# Designing a nanobody against a Sulfuriferula thioredoxin-like protein

The target is a thioredoxin-like fold domain-containing protein from Sulfuriferula, or possibly one domain of it. Its site is mostly helical, combining a hydrophobic strip with lysine and arginine side chains. The binder is a 118-residue nanobody.

Target sequence: MKLTALFLMGILAWTGLSPARAATPNVPYSTNLKADAELAKSRGVPIMIMFGAPHCPYCERLLNEFLLPMRRNPEYAKKVLMRRVEVGSTQSLIDFDGKRTTQGDFARLHRIGLSPTIVVFDYRGNTVADPLVGLGPVDYYGGYLDAAIDAGLSKVASSKLAQRLN

Starting binder: EVQLQESGGGLVQAGGSLRLSCAASGSDFGLGIAGWYRQAPGKQREVVAVIIFAGVAAYVDSVKGRFTISRDNAKNTVYLQMNSLKPEDTAVYYCNVDLSLDDPYEEWGKGTLVTVSS

In silico complex, binder last:
């Protein structure tokens, strides 16, 4: 009798479940913001920096719930260059002007007082909007990130036009 | 090597519309910043609009609200929709792309002539 074929069809339907996404590469720490800016300029994108700290649950939440999903999405790959800077770290960093500093001193220069904080820069090293301080209401936070990225994209396009006028 | 091919120019009356196309080729090309430029008789070539890879644009004041630059990254093609054309828009129109951080590609296409009559 031919009843065994129907059970195999049921098993194959079960294997169609999408697995959980494998771990993506983390958002890199910057070591050279001048080089990051040159890359951002060549791509025509702003630079988004997450200022974070060690042992920071809200920093991990911002990364896992917002930045890593955005990093996996090809639409964001063409819109923004993402980097991290660690508040209070003595690790070396070349700043936007090509000067040697530390990640902690760079964060202090930008008055980073709460982790996480998102700052979006144009490729000239100028901020494009007010910082996103802390992890805001999660239902709206994706929109705040998008608005900051869009402000950066508009500034990059305008700066490029101005460069061509001269 | 990049090859640039402009098309869509022609003769149009003031108030009319034209759509320019620019096909650009080169394997390293598709991530760049693109722009439209124009050269009126006896003048230097000047920028009209730029568009970054993400599709965000900026325009010179004289065309803002009348011209729209757009791009199709899959086709390596850039467009310029020109509406409400004026006699002052008469020029040869060129496209170009940035291959370096600061400069358009050094070789220009032949351009496409736009003539706007009164």
């Amino acid at each position: 009798m031919k009843l065994t074929a129907l059970f195999l069809m049921g098993i194959l339907a079960w294997t169609g479940l999408s697995p959980a996404r494998a771990a993506t590469p983390n958002v890199p720490y910057s070591t050279n913001l001048k080089a990051d800016a040159e890359l951002a300029k060549s791509r025509g994108v702003p630079i988004m920096i997450m200022f974070g700290a060690p042992h920071c649950p809200y920093c991990e939440r911002l990364l896992n719930e917002f930045l890593l999903p955005m990093r996996r999405n090809p639409e964001y790959a063409k819109k923004v260059l993402m980097r991290r800077v660690e508040v209070g770290s003595t690790q070396s960093l070349i700043d936007f002007d090509g000067k040697r500093t530390t990640q902690g001193d760079f964060a202090r220069l930008h008055r980073i007082g709460l982790s996480p904080t998102i700052v979006v820069f144009d490729y000239r090293g100028n901020t494009v909007a007010d910082p996103l301080v802390g992890l805001g209401p999660v239902d709206y936070y994706g929109g705040y990130l998008d608005a900051a990225i869009d402000a950066g994209l508009s500034k990059v396009a305008s700066s490029k036009l101005a460069q061509r006028l001269n | 090597e990049v090859q640039l091919q402009e098309s869509g120019g022609g003769l149009v009356q003031a108030g009319g519309s034209l759509r320019l196309s620019c096909a650009a080729s080169g394997s390293d090309f598709g991530l760049g910043i693109a722009g439209w430029y124009r050269q009126a008789p006896g003048k230097q070539r000047e920028v009209v609009a730029v568009i970054i890879f993400a599709g965000v644009a900026a325009y010179v004041d004289s065309v803002k609200g009348r011209f729209t630059i757009s791009r199709d990254n899959a086709k390596n093609t850039v467009y310029l929709q020109m509406n409400s054309l004026k006699p002052e828009d008469t020029a040869v129109y060129y496209c170009n792309v940035d291959l370096s951080l600061d400069d358009p590609y050094e070789e220009w296409g032949k351009g496409t002539l736009v003539t706007v009559s009164s």

Numbering runs sequentially along each chain. At the start, the binder's framework and CDR2 cover target L153, A157, L161 and L165, while CDR3 meets target K41, K160 and R164. All structures and binding verdicts here come from computation, not measurement. Each mutant is built on and compared with the baseline, the best design so far.

## 1. Positions 58 and 103

What happens with A to R at position 58 in CDR2 and D to L at position 103 in CDR3?

Result: The pair is predicted to destabilize the complex severely. Binder A58 sits against target A157 and L161, whereas D103 only grazes R164. A long, charged arginine plausibly fits that hydrophobic spot badly, but the mutant has no reliable pose and neither substitution is isolated.

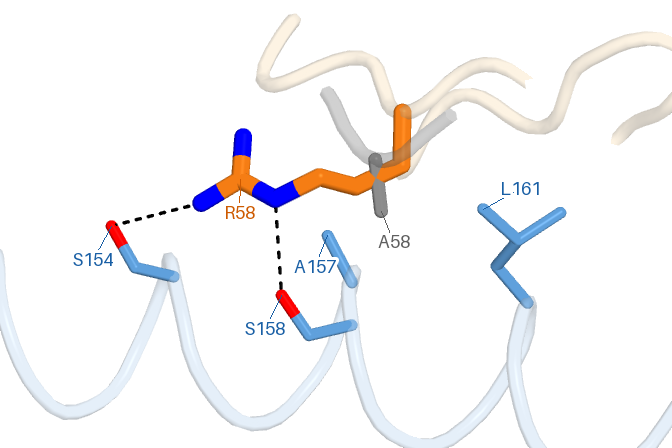
A to R at position 58 near target A157 and L161, with the old side chain gray, the new orange and target residues blue. The close-ups each come from a single predicted structure, whose polar contacts are dashed; a bond that most other predictions lack is treated as absent in the text.

## 2. Position 32

What does G to N at position 32 in CDR1 do?

Result: The mutant comes out ahead in the prediction and becomes the baseline. Neither residue holds a steady target contact. Elsewhere, the salt bridge to target K160 passes from binder D98 to D102, and V50 gains packing on K160. Replacing flexible glycine may act indirectly, through loop shape.

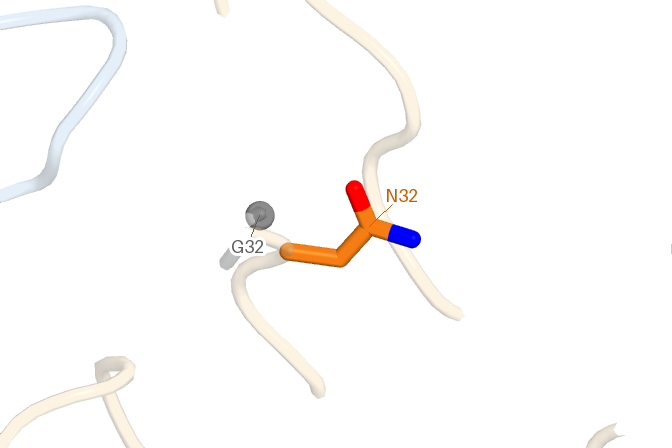
G to N at position 32, with no target residue close enough to draw.

## 3. Positions 52, 59 and 102

How about I to T at position 52 and Y to S at position 59 in CDR2, with D to Q at position 102 in CDR3?

Result: Together they are predicted to impair binding greatly. In the baseline, binder I52 rests on target L153, V156 and A157, Y59 skims L161, and D102 forms salt bridges with K41 and K160. Losing hydrophobic surface and negative charge could both matter, though no dependable pose emerges to check.

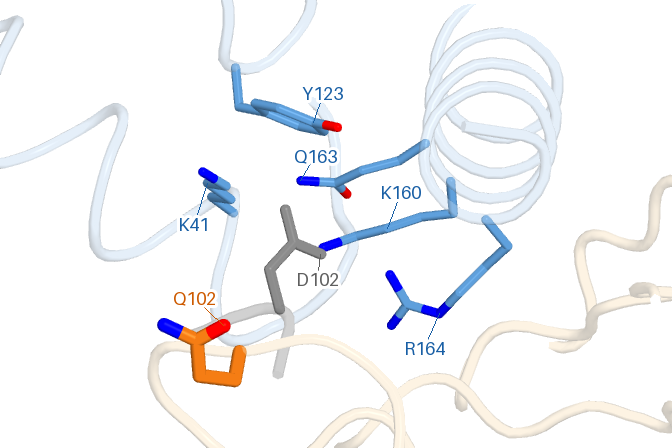
D to Q at position 102, with the mutant laid onto the earlier pose near target K41, K160, Q163 and R164.

## 4. Position 33

What follows from I to W at position 33 in CDR1?

Result: This substitution is predicted to destabilize the complex. Binder I33 packs against target K160; tryptophan also reaches G44, V156 and A157 and hydrogen-bonds to the K41 backbone. However, binder I52 loses V156, and the K160 salt bridge returns from D102 to D98. The large ring may gain its contacts by displacing others.

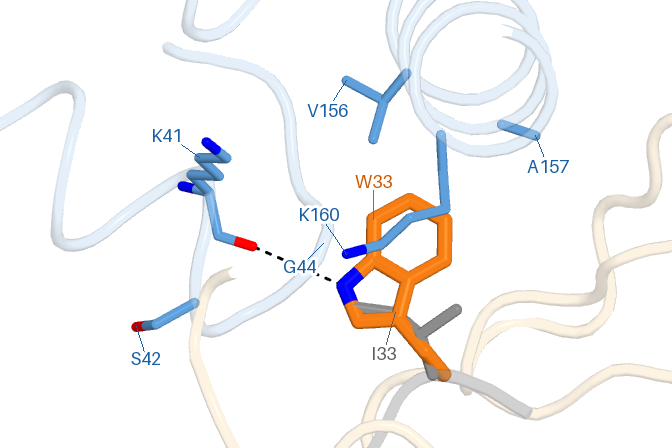
I to W at position 33 near target K41, G44, V156, A157 and K160.

## 5. Position 101

What is the effect of L to T at position 101 in CDR3?

Result: Predicted binding is essentially unchanged, so the baseline stays. Leucine only brushes target E38 and S42, while threonine packs against K41 and S42 and makes backbone hydrogen bonds with K41 and K160. Binder Y37 meanwhile loses its hold on target R164, so gains and losses may cancel.

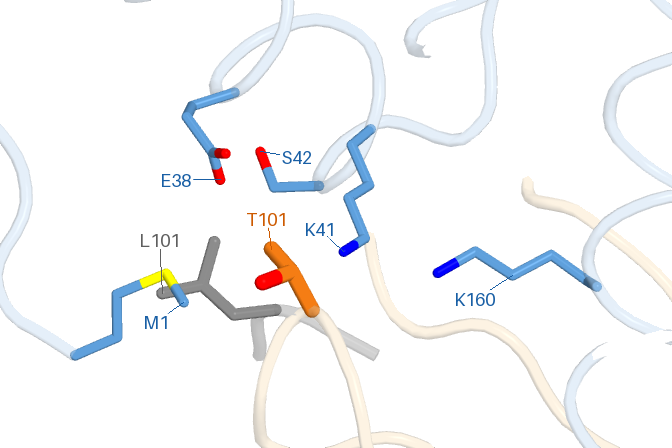
L to T at position 101 near target E38, K41, S42 and K160.

## 6. Positions 33 and 53

What about I to L at position 33 in CDR1 and F to L at position 53 in CDR2?

Result: The pair is predicted to improve binding, and both substitutions carry forward. Binder position 33 still lies against target K160, and position 53 against K78. Leucine may suit the hydrocarbon stems of these lysines, but the contacts leave the gain unexplained: some packing elsewhere is actually lost.

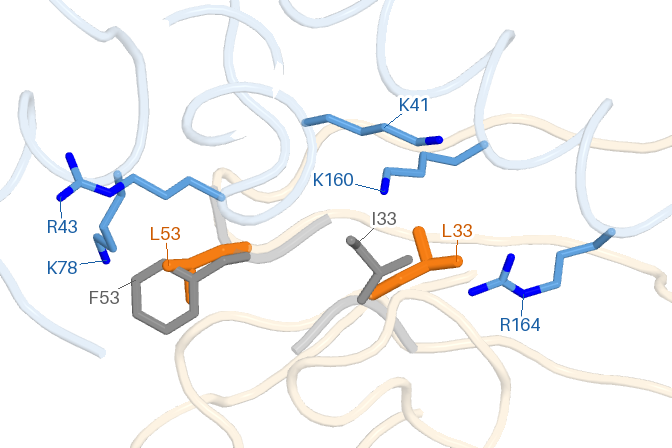
I to L at position 33 and F to L at position 53 near target K78 and K160.

## 7. Positions 98 and 99

Within CDR3, what comes of D to E at position 98 and L to D at position 99?

Result: The mutant comes out level in the prediction and is not kept. Binder D98 forms a salt bridge with target R164, and the longer glutamate reaches K160 too. Position 99 has no lasting contact either way. The added bridge brings no net gain in this combination.

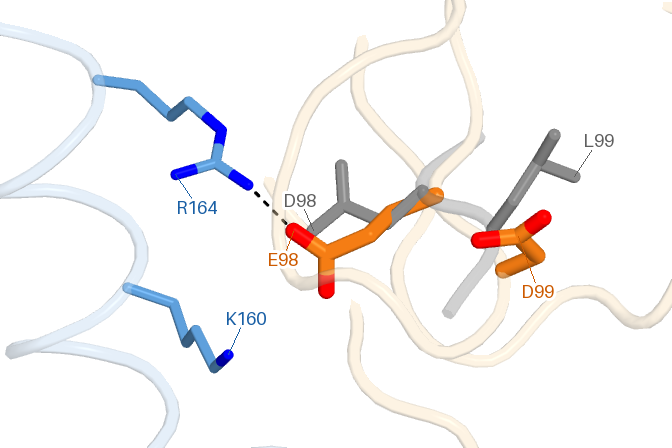
D to E at position 98 and L to D at position 99 near target K160 and R164.

## 8. Positions 31, 33 and 98

How do L to Y at position 31 and L to R at position 33 in CDR1 fare with D to A at position 98 in CDR3?

Result: This mutant falls far behind in the prediction. Binder L31 has no steady contact, but L33 lies on target K160 and D98 pairs with R164. Adding positive charge beside a lysine while removing an acid probably creates repulsion, although the mutant's pose is too uncertain to show it.

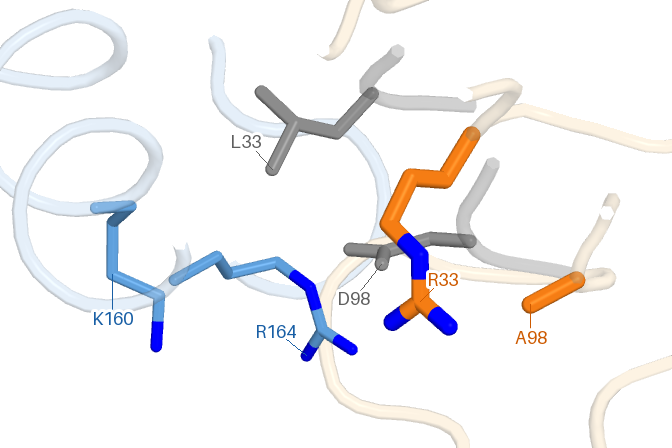
L to R at position 33 and D to A at position 98 near target K160 and R164.

## 9. Positions 53 and 103

What happens with L to F at position 53 in CDR2 and D to S at position 103 in CDR3?

Result: Binding is predicted to be impaired. Either residue at binder position 53 packs against target K78, and neither at 103 keeps a contact, but neighbouring P104 loses R164. This fits a preference for leucine at 53, though the lost acid could equally be responsible.

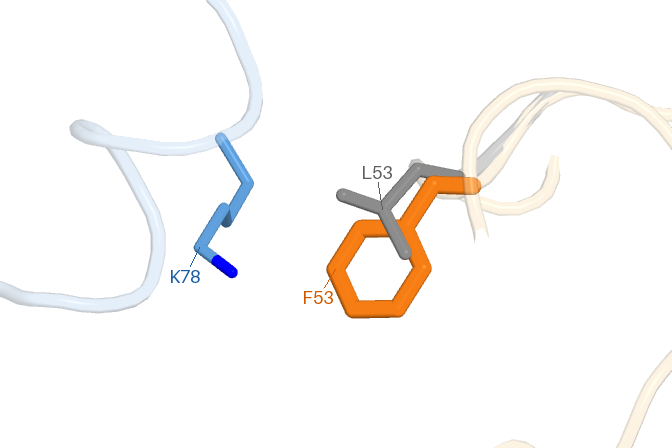
L to F at position 53 near target K78.

## 10. Positions 98, 100 and 101

What if CDR3 takes D to E at position 98, S to E at position 100 and L to G at position 101?

Result: The trio is predicted to stabilize the complex and forms the new baseline. Where binder D98 bridges only target R164, E98 bridges K160 too and packs against R164. E100 makes no steady contact, G101 grazes S42, and D102 regains packing on K41. Since E98 gives no net gain in mutant 7, added negative charge or loop flexibility may contribute.

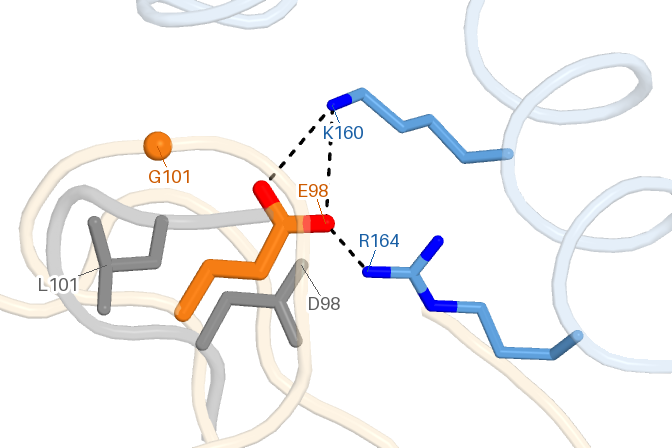
D to E at position 98 and L to G at position 101 near target K160 and R164.

## 11. Positions 31 and 102

What do L to I at position 31 in CDR1 and D to E at position 102 in CDR3 do?

Result: Predicted stability holds about even, and the baseline stands. Binder position 31 stays out of steady contact. Glutamate at 102 gives up aspartate's salt bridge to target K41 and backbone hydrogen bond to R164. New contacts, from binder N32 to target S42 and V50 to K160, may compensate.

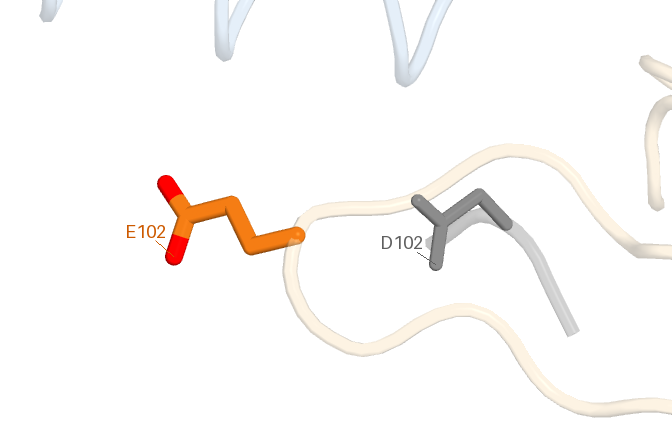
D to E at position 102, with the old binder laid onto the new pose and no target residue close enough to draw.

## 12. Positions 98, 102 and 103

How does CDR3 respond to E to L at position 98, D to Y at position 102 and D to N at position 103?

Result: The prediction puts this mutant behind. The binder's salt bridges from these positions to target K41, K160 and R164 vanish, and none of the replacements makes steady contact. Removing the acids likely weakens attraction to this basic patch.

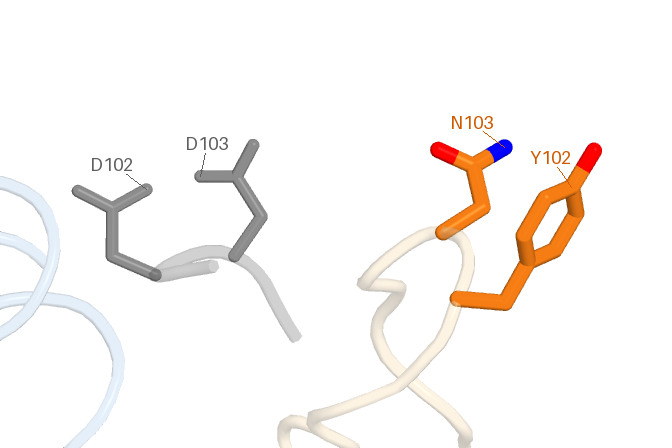
D to Y at position 102 and D to N at position 103, with the old binder laid onto the new pose and no target residue close enough to draw.

## 13. Positions 58, 59 and 101

What follows from A to T at position 58 and Y to F at position 59 in CDR2, with G to K at position 101 in CDR3?

Result: These substitutions are predicted to destabilize the complex. Binder T58 keeps alanine's contacts with target A157 and L161, and position 59 still skims L161. K101 has no steady contact, and adjacent D102 loses its bonds to K41 and R164. Lysine may be unwelcome near these positive charges, though its effect is not isolated.

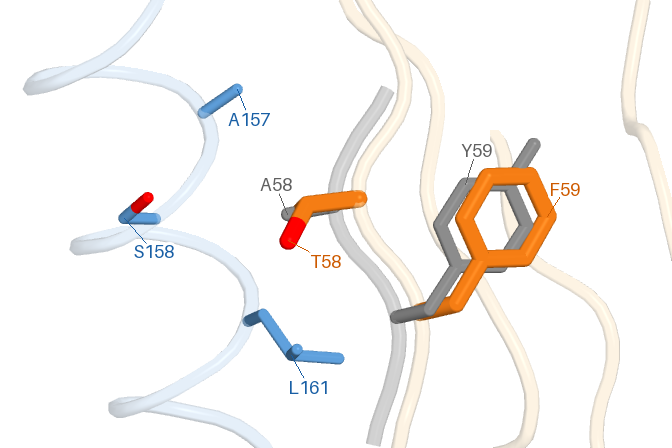
A to T at position 58 and Y to F at position 59 near target A157, S158 and L161.

## 14. Positions 50, 54 and 56

In CDR2, what about V to F at position 50, A to W at position 54 and V to T at position 56?

Result: A large impairment of binding is predicted. Binder V50 rests on target L161, and A54 and V56 on L153. Aromatic rings may crowd this strip while threonine makes it more polar, but without a trustworthy pose that remains an inference.

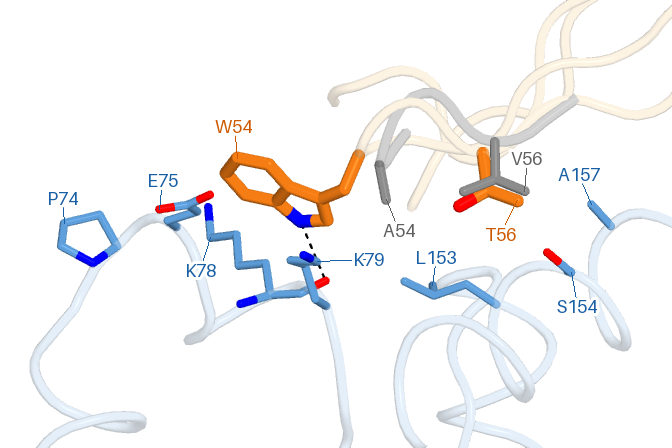
A to W at position 54 and V to T at position 56 near target K78, L153 and A157.

## 15. Position 105

What does Y to F at position 105 in CDR3 do?

Result: The prediction shows a near tie, so the baseline remains. Neither ring touches the target steadily, suggesting that the hydroxyl matters little here.

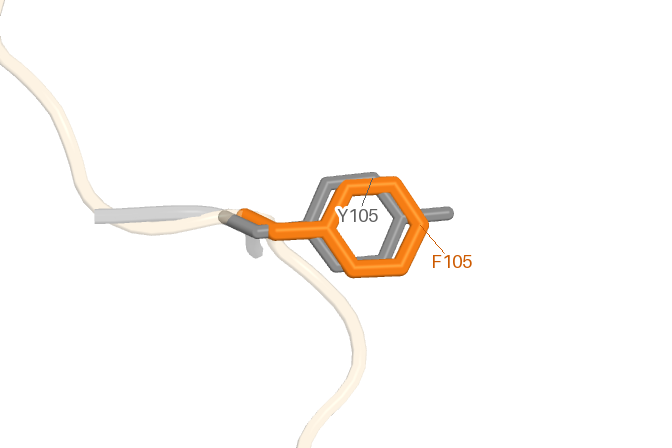
Y to F at position 105, with no target residue close enough to draw.

## What this target wants

The best design is mutant 10, carrying N32, L33, L53, E98, E100 and G101. It comes out far ahead of the start in the prediction, with a confidently modelled interface.

Final binder: EVQLQESGGGLVQAGGSLRLSCAASGSDFGLNLAGWYRQAPGKQREVVAVIILAGVAAYVDSVKGRFTISRDNAKNTVYLQMNSLKPEDTAVYYCNVELEGDDPYEEWGKGTLVTVSS

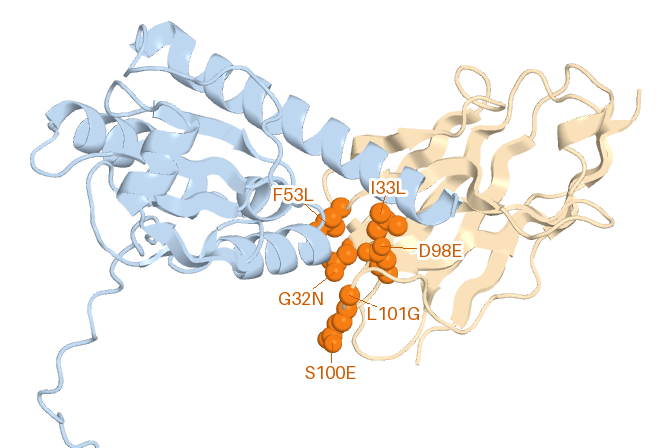
The final complex, target pale blue and binder pale orange, with side chains that differ from the start as orange spheres.

The predictions favor small to medium hydrophobic side chains along the target's helix: binder V47, V50, I52, A54, V56 and A58 cover target L153, A157, L161 and L165. Leucines at binder positions 33 and 53 lie against target K160 and K78, and asparagine is preferred to glycine at 32 despite lacking a steady contact.

They also favor an acidic CDR3, with binder E98 pairing with target K160 and R164, and D102 with K41, although the latter bridge appears dispensable. They argue against tryptophan at 33 and, from combined substitutions only, against bulky or polar replacements over the hydrophobic strip, positive charge near the basic patch, and stripping CDR3 of its acids.